# A helical minibinder against a Fido domain-containing protein

## The starting design and how it sat

The starting design was an 89-residue minibinder of three helices, set against a Fido domain-containing protein from Lactiplantibacillus fabifermentans. The target sequence may represent just one domain of that protein.

Target sequence: MTVYLDAVQLQAMNKQLLAGTGERSFVRNSAGLDSIENLPKQRFFGTEAYPSLPAKLGITYIKLINLHCFEDANKRTAALALAMLADLNGWVLTYSNEELADLTIKVAALNDAQLDYDALYLAIENHLQPR

Starting design: MRRFRRYRREFRRYERSFERYEEGASEEPDDDMAFAVSIAAMRLGRLAELMREAADDDDDRREAREAFRLARRARRLADRIEAEARRRR

Predicted structure:
């Protein structure tokens, strides 16, 4: 059974990231955050829109980067959520810290038309190992 | 091999990586370094949790507590570097 992160858990991750910085954790777009919580579970006519674990992880990650639901640390929250979702589902995300940071920066620099979603899901799949 | 030992081995790999970041922190850090160190700190914290959950005896629990202390040190470095990088923007 797939384990997901809900909006409260995502907010907690953002809050934890900012706790030592003096910057406040604040949700700018609560509807967007609720949407992200539900997106990996989405079904159309009984068929999952994101049927594989890499796709579920990837779409959550992409939207955390791009919807800017938080006032601060959106990229950092997205990167940590990706690694945490893998862990919660029994997988290790094998990107090095630098590779994950670089990937996140690259995704943030692309708009939706430029981003190849399927290529990203495949890249994530190639960086998942069973724990 | 017991789960505790696997997690400890993974933790020690990130610990060595973190030590390189500590050595490099005396240079002028930027947003990319701050980001990478933040990821390292959170991974160390997660592995410390896994070590604690897998601990079988008092020695394992002691090692897990030490792992949490290192993870907190990594978190403090990440916060310091982020603050320094923000001042340069």
């Amino acid at each position: 059974m797939t384990v997901y992160l809900d909006a409260v858990q995502l907010q907690a991750m953002n809050k934890q990231l900012l706790a030592g910085t003096g910057e406040r954790s604040f949700v700018r777009n609560s509807a967007g955050l609720d949407s992200i919580e539900n997106l990996p579970k989405q079904r159309f006519f009984g068929t999952e829109a994101y049927p594989s674990l890499p796709a579920k992880l990837g779409i959550t990650y992409i939207k955390l980067i791009n919807l800017h639901c938080f006032e601060d640390a959106n990229k950092r929250t997205a990167a940590l959520a990706l690694a945490m979702l893998a862990d919660l589902n029994g997988w290790v995300l094998t990107y090095s810290n630098e590779e994950l940071a670089d990937l996140t920066i690259k995704v943030a620099a692309l708009n939706d038309a430029q981003l190849d979603y399927d290529a990203l899901y495949l890249a994530i799949e190639n960086h998942l190992q069973p724990r | 091999m017991r789960r505790f030992r696997r997690y400890r081995r993974e933790f020690r790999r990130y610990e060595r990586s973190f030590e390189r970041y500590e050595e490099g922190a005396s240079e002028e850090p930027d947003d990319d370094m701050a980001f990478a160190v933040s990821i390292a700190a959170m991974r160390l914290g997660r592995l410390a949790e896994l070590m604690r959950e897998a601990a079988d005896d008092d020695d394992d629990r002691r090692e897990a507590r030490e792992a949490f202390r290192l993870a907190r040190r990594a978190r403090r470095l990440a916060d310091r570097i982020e603050a320094e990088a923000r001042r340069r923007r």

All structures and effects on binding described here were computed by a model, and none was measured.

The binder's second helix lay across a largely helical surface of the target. Binder F35, I39 and M42 made packing contacts, while binder R43 hydrogen-bonded to the target's backbone and binder R46 paired with target D87. The first helix ran along one flank, reaching target R131 and E98. The third covered the other, where binder E82 formed a salt bridge with target R76, and binder R86 with target E23 and D72.

Each mutant was made from the best design so far and compared with it. A mutation was carried forward only if it improved the ranking.

## The flank of helix 1 and the face of helix 2

The mutant with E to R at position 10 ranked worse than the starting design. Binder E10, on the first helix, had formed a salt bridge with target R131. Arginine put like charges together there, which may be why the model could no longer place the binder with confidence.

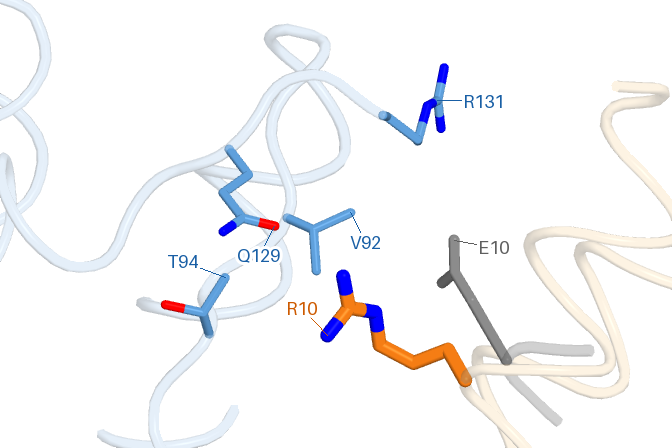
E to R at position 10, with the old side chain in gray, the new one in orange and target V92, T94, Q129 and R131 in blue. Throughout, dashed lines are the polar contacts of just the one model drawn; the description keeps to bonds found in a majority of the models.

Changing R to L at position 46 made the design far less likely to bind, by the model. The arginine had rested against target M84 and D87 and paired with the aspartate's charge. Leucine could offer nonpolar surface but no salt bridge, a probable reason that no reliable pose emerged.

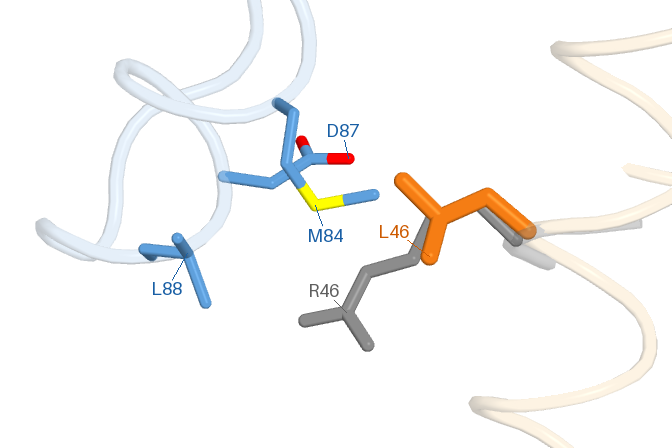
R to L at position 46, laid onto the earlier design's pose beside target M84, D87 and L88.

With A to P at position 40, the design ranked far worse and its placement became uncertain. The alanine had only grazed target N97, so little direct contact was at stake. Proline lacks the backbone hydrogen that a helix needs, and it probably distorted the second helix between binder I39 and R43.

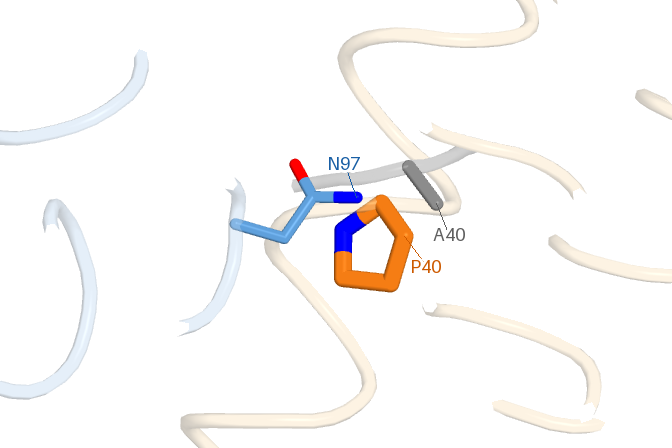
A to P at position 40, beside target N97.

The mutant carrying I to S at position 39 was predicted to bind far more weakly. Isoleucine had fitted against target N97, L100 and A101 in the middle of the interface. Small, polar serine presumably left that space unfilled, and the model found no convincing arrangement for the complex.

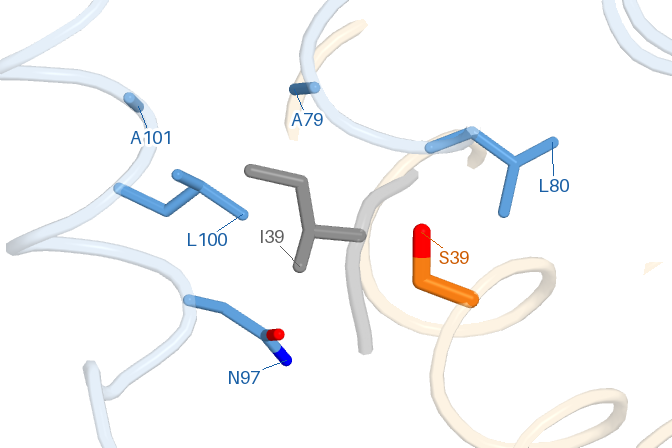
I to S at position 39, among target A79, L80, N97, L100 and A101.

A to V at position 36 ranked far better, and this mutant became the best design so far. Alanine had packed against target E98 alone, whereas valine reached target N97 as well. Its extra methyl groups plausibly filled a shallow gap, since even polar residues present carbon atoms that a small hydrophobic side chain can cover.

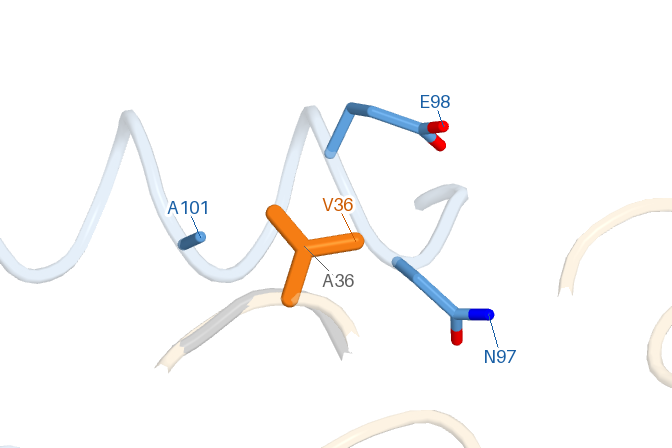
A to V at position 36, facing target N97, E98 and A101.

On the design that now held V36, M to K at position 42 was predicted to weaken binding greatly. Methionine had lain against target L80, and the mutant had no dependable pose. Lysine is similarly long and flexible, but burying its charged tip against a leucine was probably too costly.

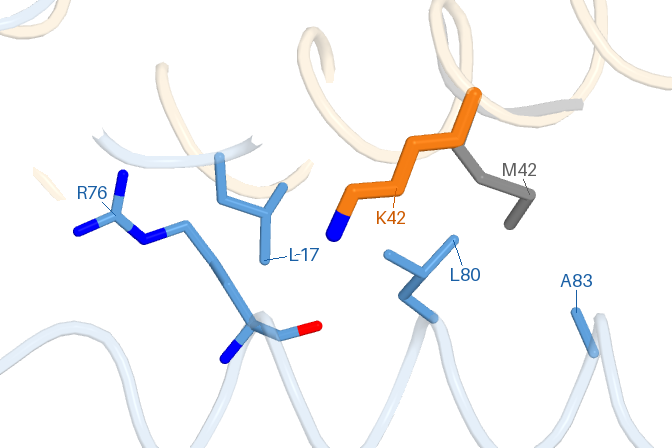
M to K at position 42, laid onto the earlier design's pose near target L17, R76, L80 and A83.

## Helices 1 and 2 around target N97 and E98

The mutant with E to L at position 22 ranked far worse. Neither side chain made a lasting contact with the target. Elsewhere, binder Y14 lost its packing against target N97, binder Y21 its hydrogen bond to target E98, and binder R46 its packing against target D87. That suggests an indirect shift, although the contacts do not explain its cause.

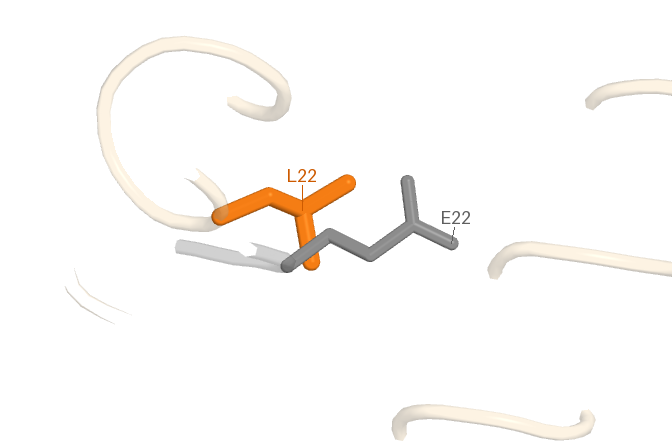
E to L at position 22, with no target residue near enough to be drawn.

V to S at position 36 left the design less likely to bind, by the model. Serine still touched target N97 and E98, but the first helix's contacts changed. Binder Y7 and E10 let go of target R131, and binder Y14 traded packing against target N97 for packing and a hydrogen bond with target E98. Those changes may have mattered as much as the smaller, more polar side chain.

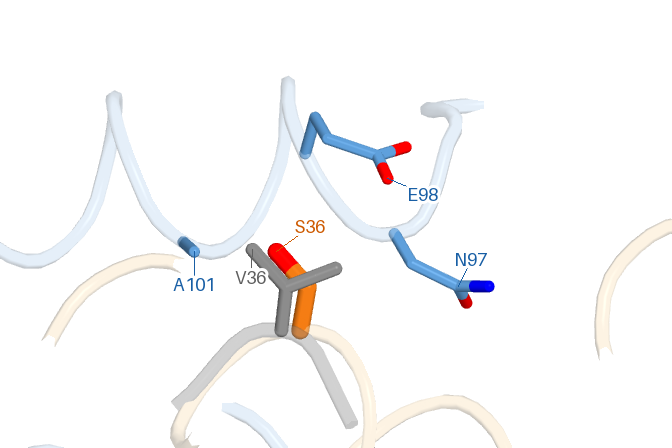
V to S at position 36, next to target N97, E98 and A101.

Predicted binding was much weaker after Y to D at position 21. The tyrosine had packed against target E98 and hydrogen-bonded to it, while aspartate only brushed target N97. Shorter reach and a negative charge near the glutamate were likely causes. New hydrogen bonds, from binder S17 to target N97 and from binder R75 to the backbone of target L17, did not compensate.

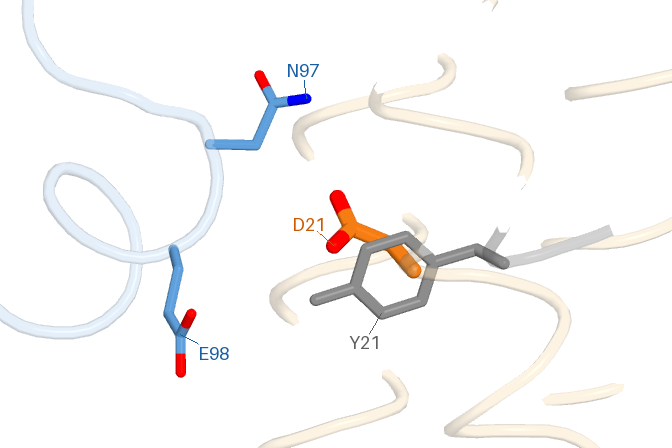
Y to D at position 21, near target N97 and E98.

Mutating I to M at position 39 gave a far worse ranking. In the best design so far, isoleucine touched target A79 as well as N97, L100 and A101, but the mutant could not be placed reliably. Methionine is also hydrophobic, so this site appeared to depend on side-chain shape too.

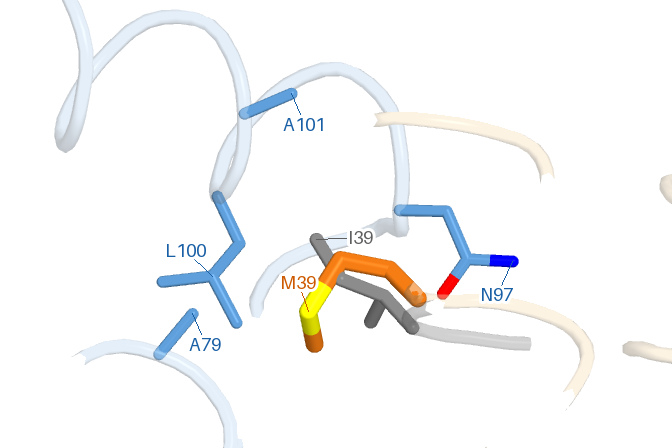
I to M at position 39, among target A79, N97, L100 and A101.

## Helix 2 across the middle of the site

F to A at position 35 made binding far less likely, by the model. The ring had spanned two stretches of target helix, touching K75, R76 and A79 on one side and A101, T104 and I105 on the other. A methyl group could hardly fill that space, and the absence of a trustworthy pose was consistent with losing an anchor.

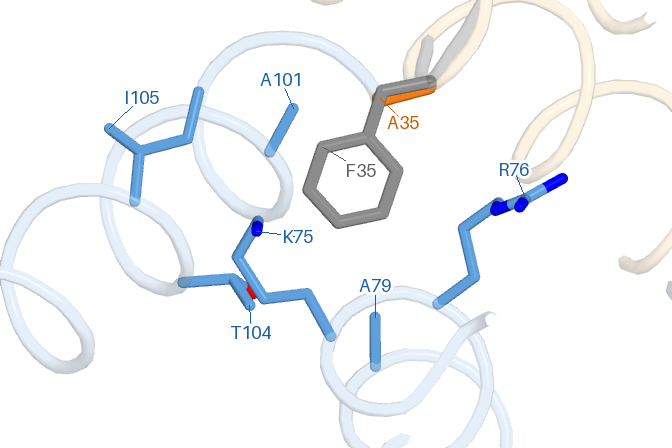
F to A at position 35, laid onto the earlier design's pose among target K75, R76, A79, A101, T104 and I105.

The mutant with R to K at position 43 ranked far worse, and its placement was uncertain. Arginine had hydrogen-bonded to target N97 and to the backbone of target L93 and Y95. Lysine kept the charge, so the missing feature was probably the flat guanidinium group, which can donate to widely spaced acceptors at once.

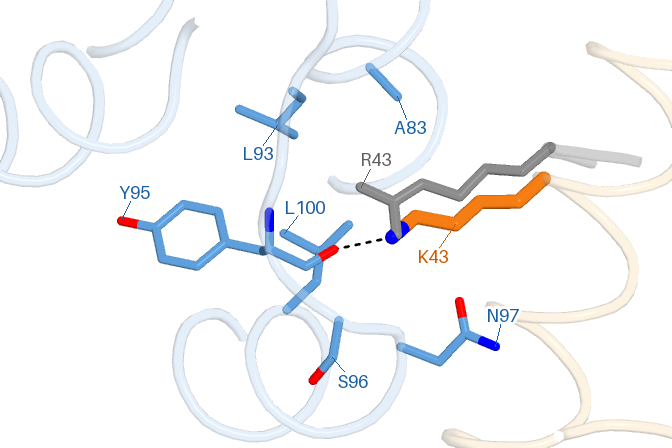
R to K at position 43, with target L93, Y95, N97 and their neighbours.

With M to F at position 42, the design was predicted to bind more tightly, and F42 was carried forward with V36. Methionine had packed against target L80 alone, while phenylalanine also reached target M13 and M84. Taken with the lysine mutant, this suggested a hydrophobic patch with room for a broader side chain.

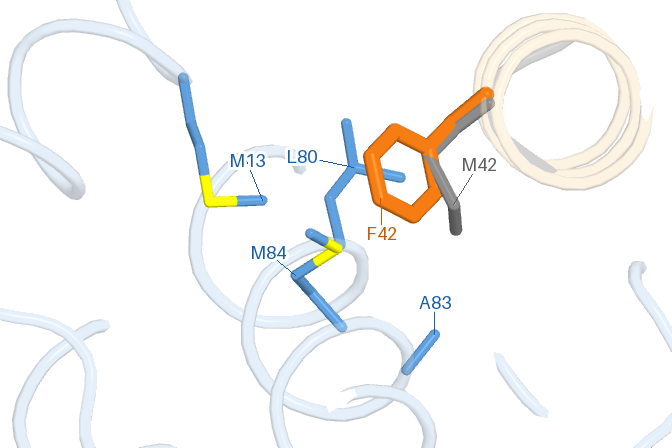
M to F at position 42, facing target M13, L80, A83 and M84.

A to G at position 34 left the ranking about the same, so the alanine stayed. Neither residue kept up a contact with the target, despite sitting next to binder F35. Glycine tends to loosen a helix, but no clear cost appeared here.

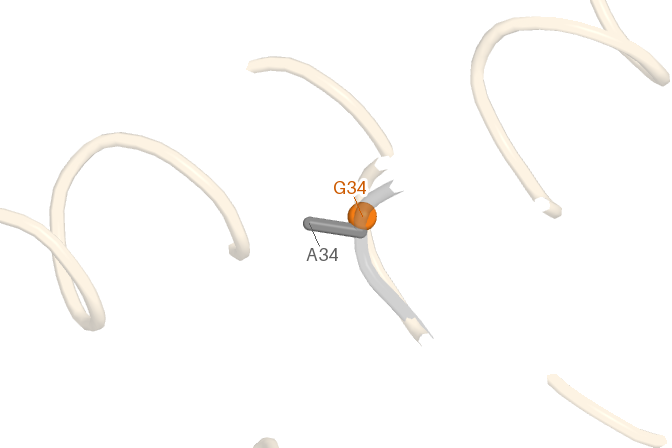
A to G at position 34, where no target residue lies close enough to be shown.

## The rim at target R131 and the surface around N97

Predicted binding was essentially unchanged by R to E at position 6, and the mutation was not kept. Arginine had leaned against target R131, whereas glutamate made no persistent contact. No salt bridge formed despite the opposite charges, and this outlying position seemed to contribute little.

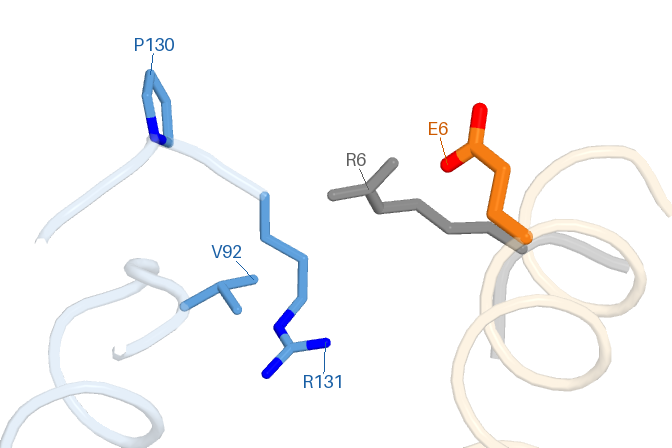
R to E at position 6, near target V92, P130 and R131.

V to S at position 36, now tried alongside binder F42, ranked about the same, and valine was retained. Serine again packed against target N97 and E98. Binder R6, Y7 and E10 lost target R131, while hydrogen bonds appeared from binder E10 to target N97 and from binder Y14 to target N97 and E98. These bonds, or the support of F42, may have offset the cost seen earlier.

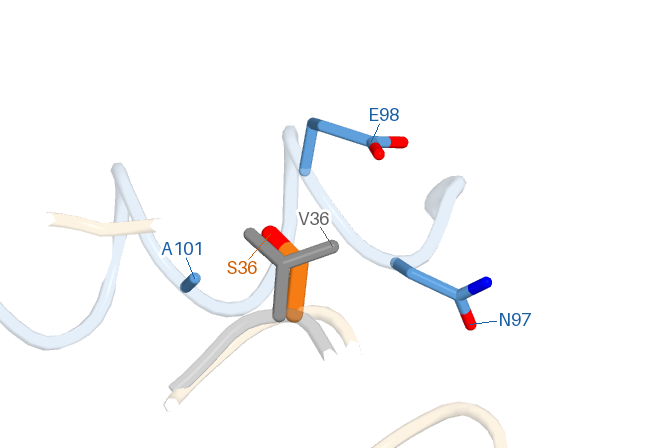
V to S at position 36, shown with target N97, E98 and A101.

The mutant with Y to F at position 7 was far less likely to bind, by the model. Tyrosine had packed against target R131, but phenylalanine only skimmed target N97. Binder R6 and E10 also lost target R131, and binder Y21 lost its hydrogen bond to target E98. New contacts linked binder R3, E10 and R13 to target V92, N97 and E98, respectively. The first helix apparently shifted, though the contacts do not show why the hydroxyl mattered.

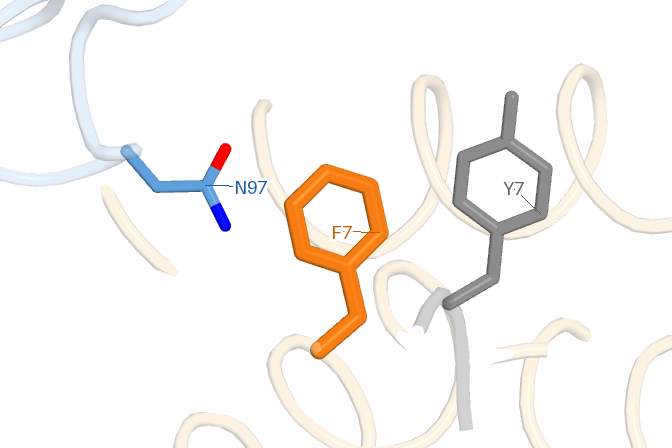
Y to F at position 7, with the old binder laid onto the new pose beside target N97.

I to V at position 39 was predicted to bind much more weakly. Valine kept the contact with target N97 but lost target A79, L100 and A101, and new packing of binder E82 against target T21 did not make up for it. With serine and methionine also disfavored, the site seemed to need both the length and the branching of isoleucine.

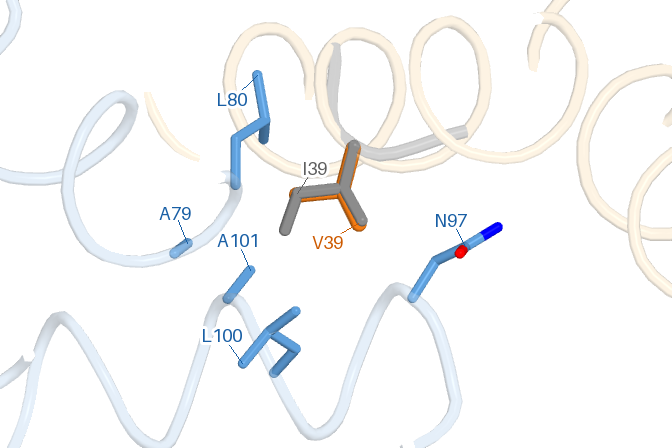
I to V at position 39, among target A79, L80, N97, L100 and A101.

Changing L to H at position 50 improved the ranking, and the mutation was kept. Leucine had scarcely reached target D87 and R131. Histidine packed against both and hydrogen-bonded to the aspartate, so a polar ring plausibly suited this charged rim. Meanwhile binder R6, Y7 and E10 left target R131, and binder E10 and Y14 hydrogen-bonded to target N97, the tyrosine also to target E98.

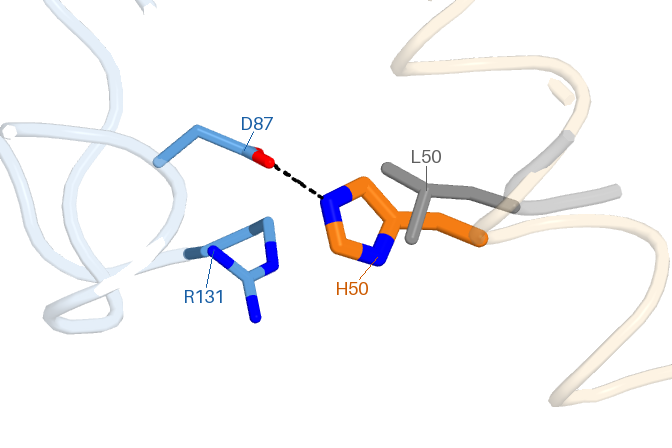
L to H at position 50, beside target D87 and R131.

## The interface as a whole

The best design overall combined A to V at position 36, M to F at position 42 and L to H at position 50, all on the second helix. It ranked far better than the starting design, and its interface was predicted with confidence.

Final design: MRRFRRYRREFRRYERSFERYEEGASEEPDDDMAFVVSIAAFRLGRLAEHMREAADDDDDRREAREAFRLARRARRLADRIEAEARRRR

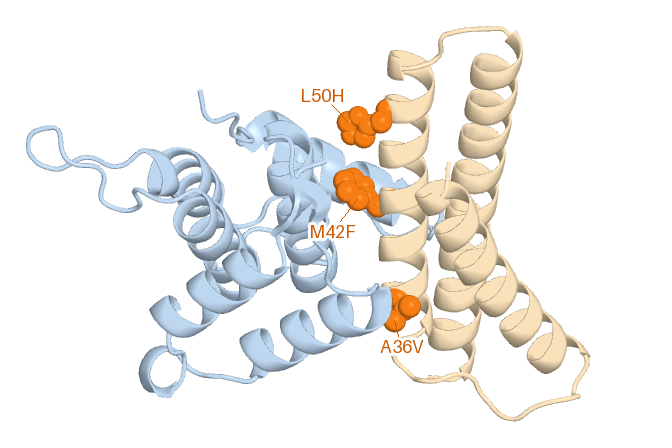
The whole final complex, with the target in pale blue, the binder in pale orange and the side chains that differ from the start as orange spheres.

The predictions favored a central helix with closely fitted hydrophobic side chains. That meant phenylalanine at binder position 35 between the target's helices, isoleucine at 39 against target L100 and A101, and phenylalanine at 42 over target M13, L80, A83 and M84. Valine at 36 was strongly preferred to alanine, although serine roughly matched it once binder F42 was present.

Around that core, they favored specific polar partners: arginine at binder position 43 for the target's backbone, and arginine at 46 and histidine at 50 for target D87. On the first helix, E10, Y7, Y21 and E22 each outranked the replacement tried, though of these only E10 had a steady target contact in the final design. The third helix kept its salt bridges with target E23, D72 and R76, but was never mutated, so their worth remained untested.

The changes to avoid, by these predictions, were proline within the second helix, a small side chain at 35, a positive charge at 42 or 10, a negative charge at 21, and loss of the salt bridge at 46. The same held for several swaps between similar residues: valine or methionine at 39, lysine at 43 and phenylalanine at 7.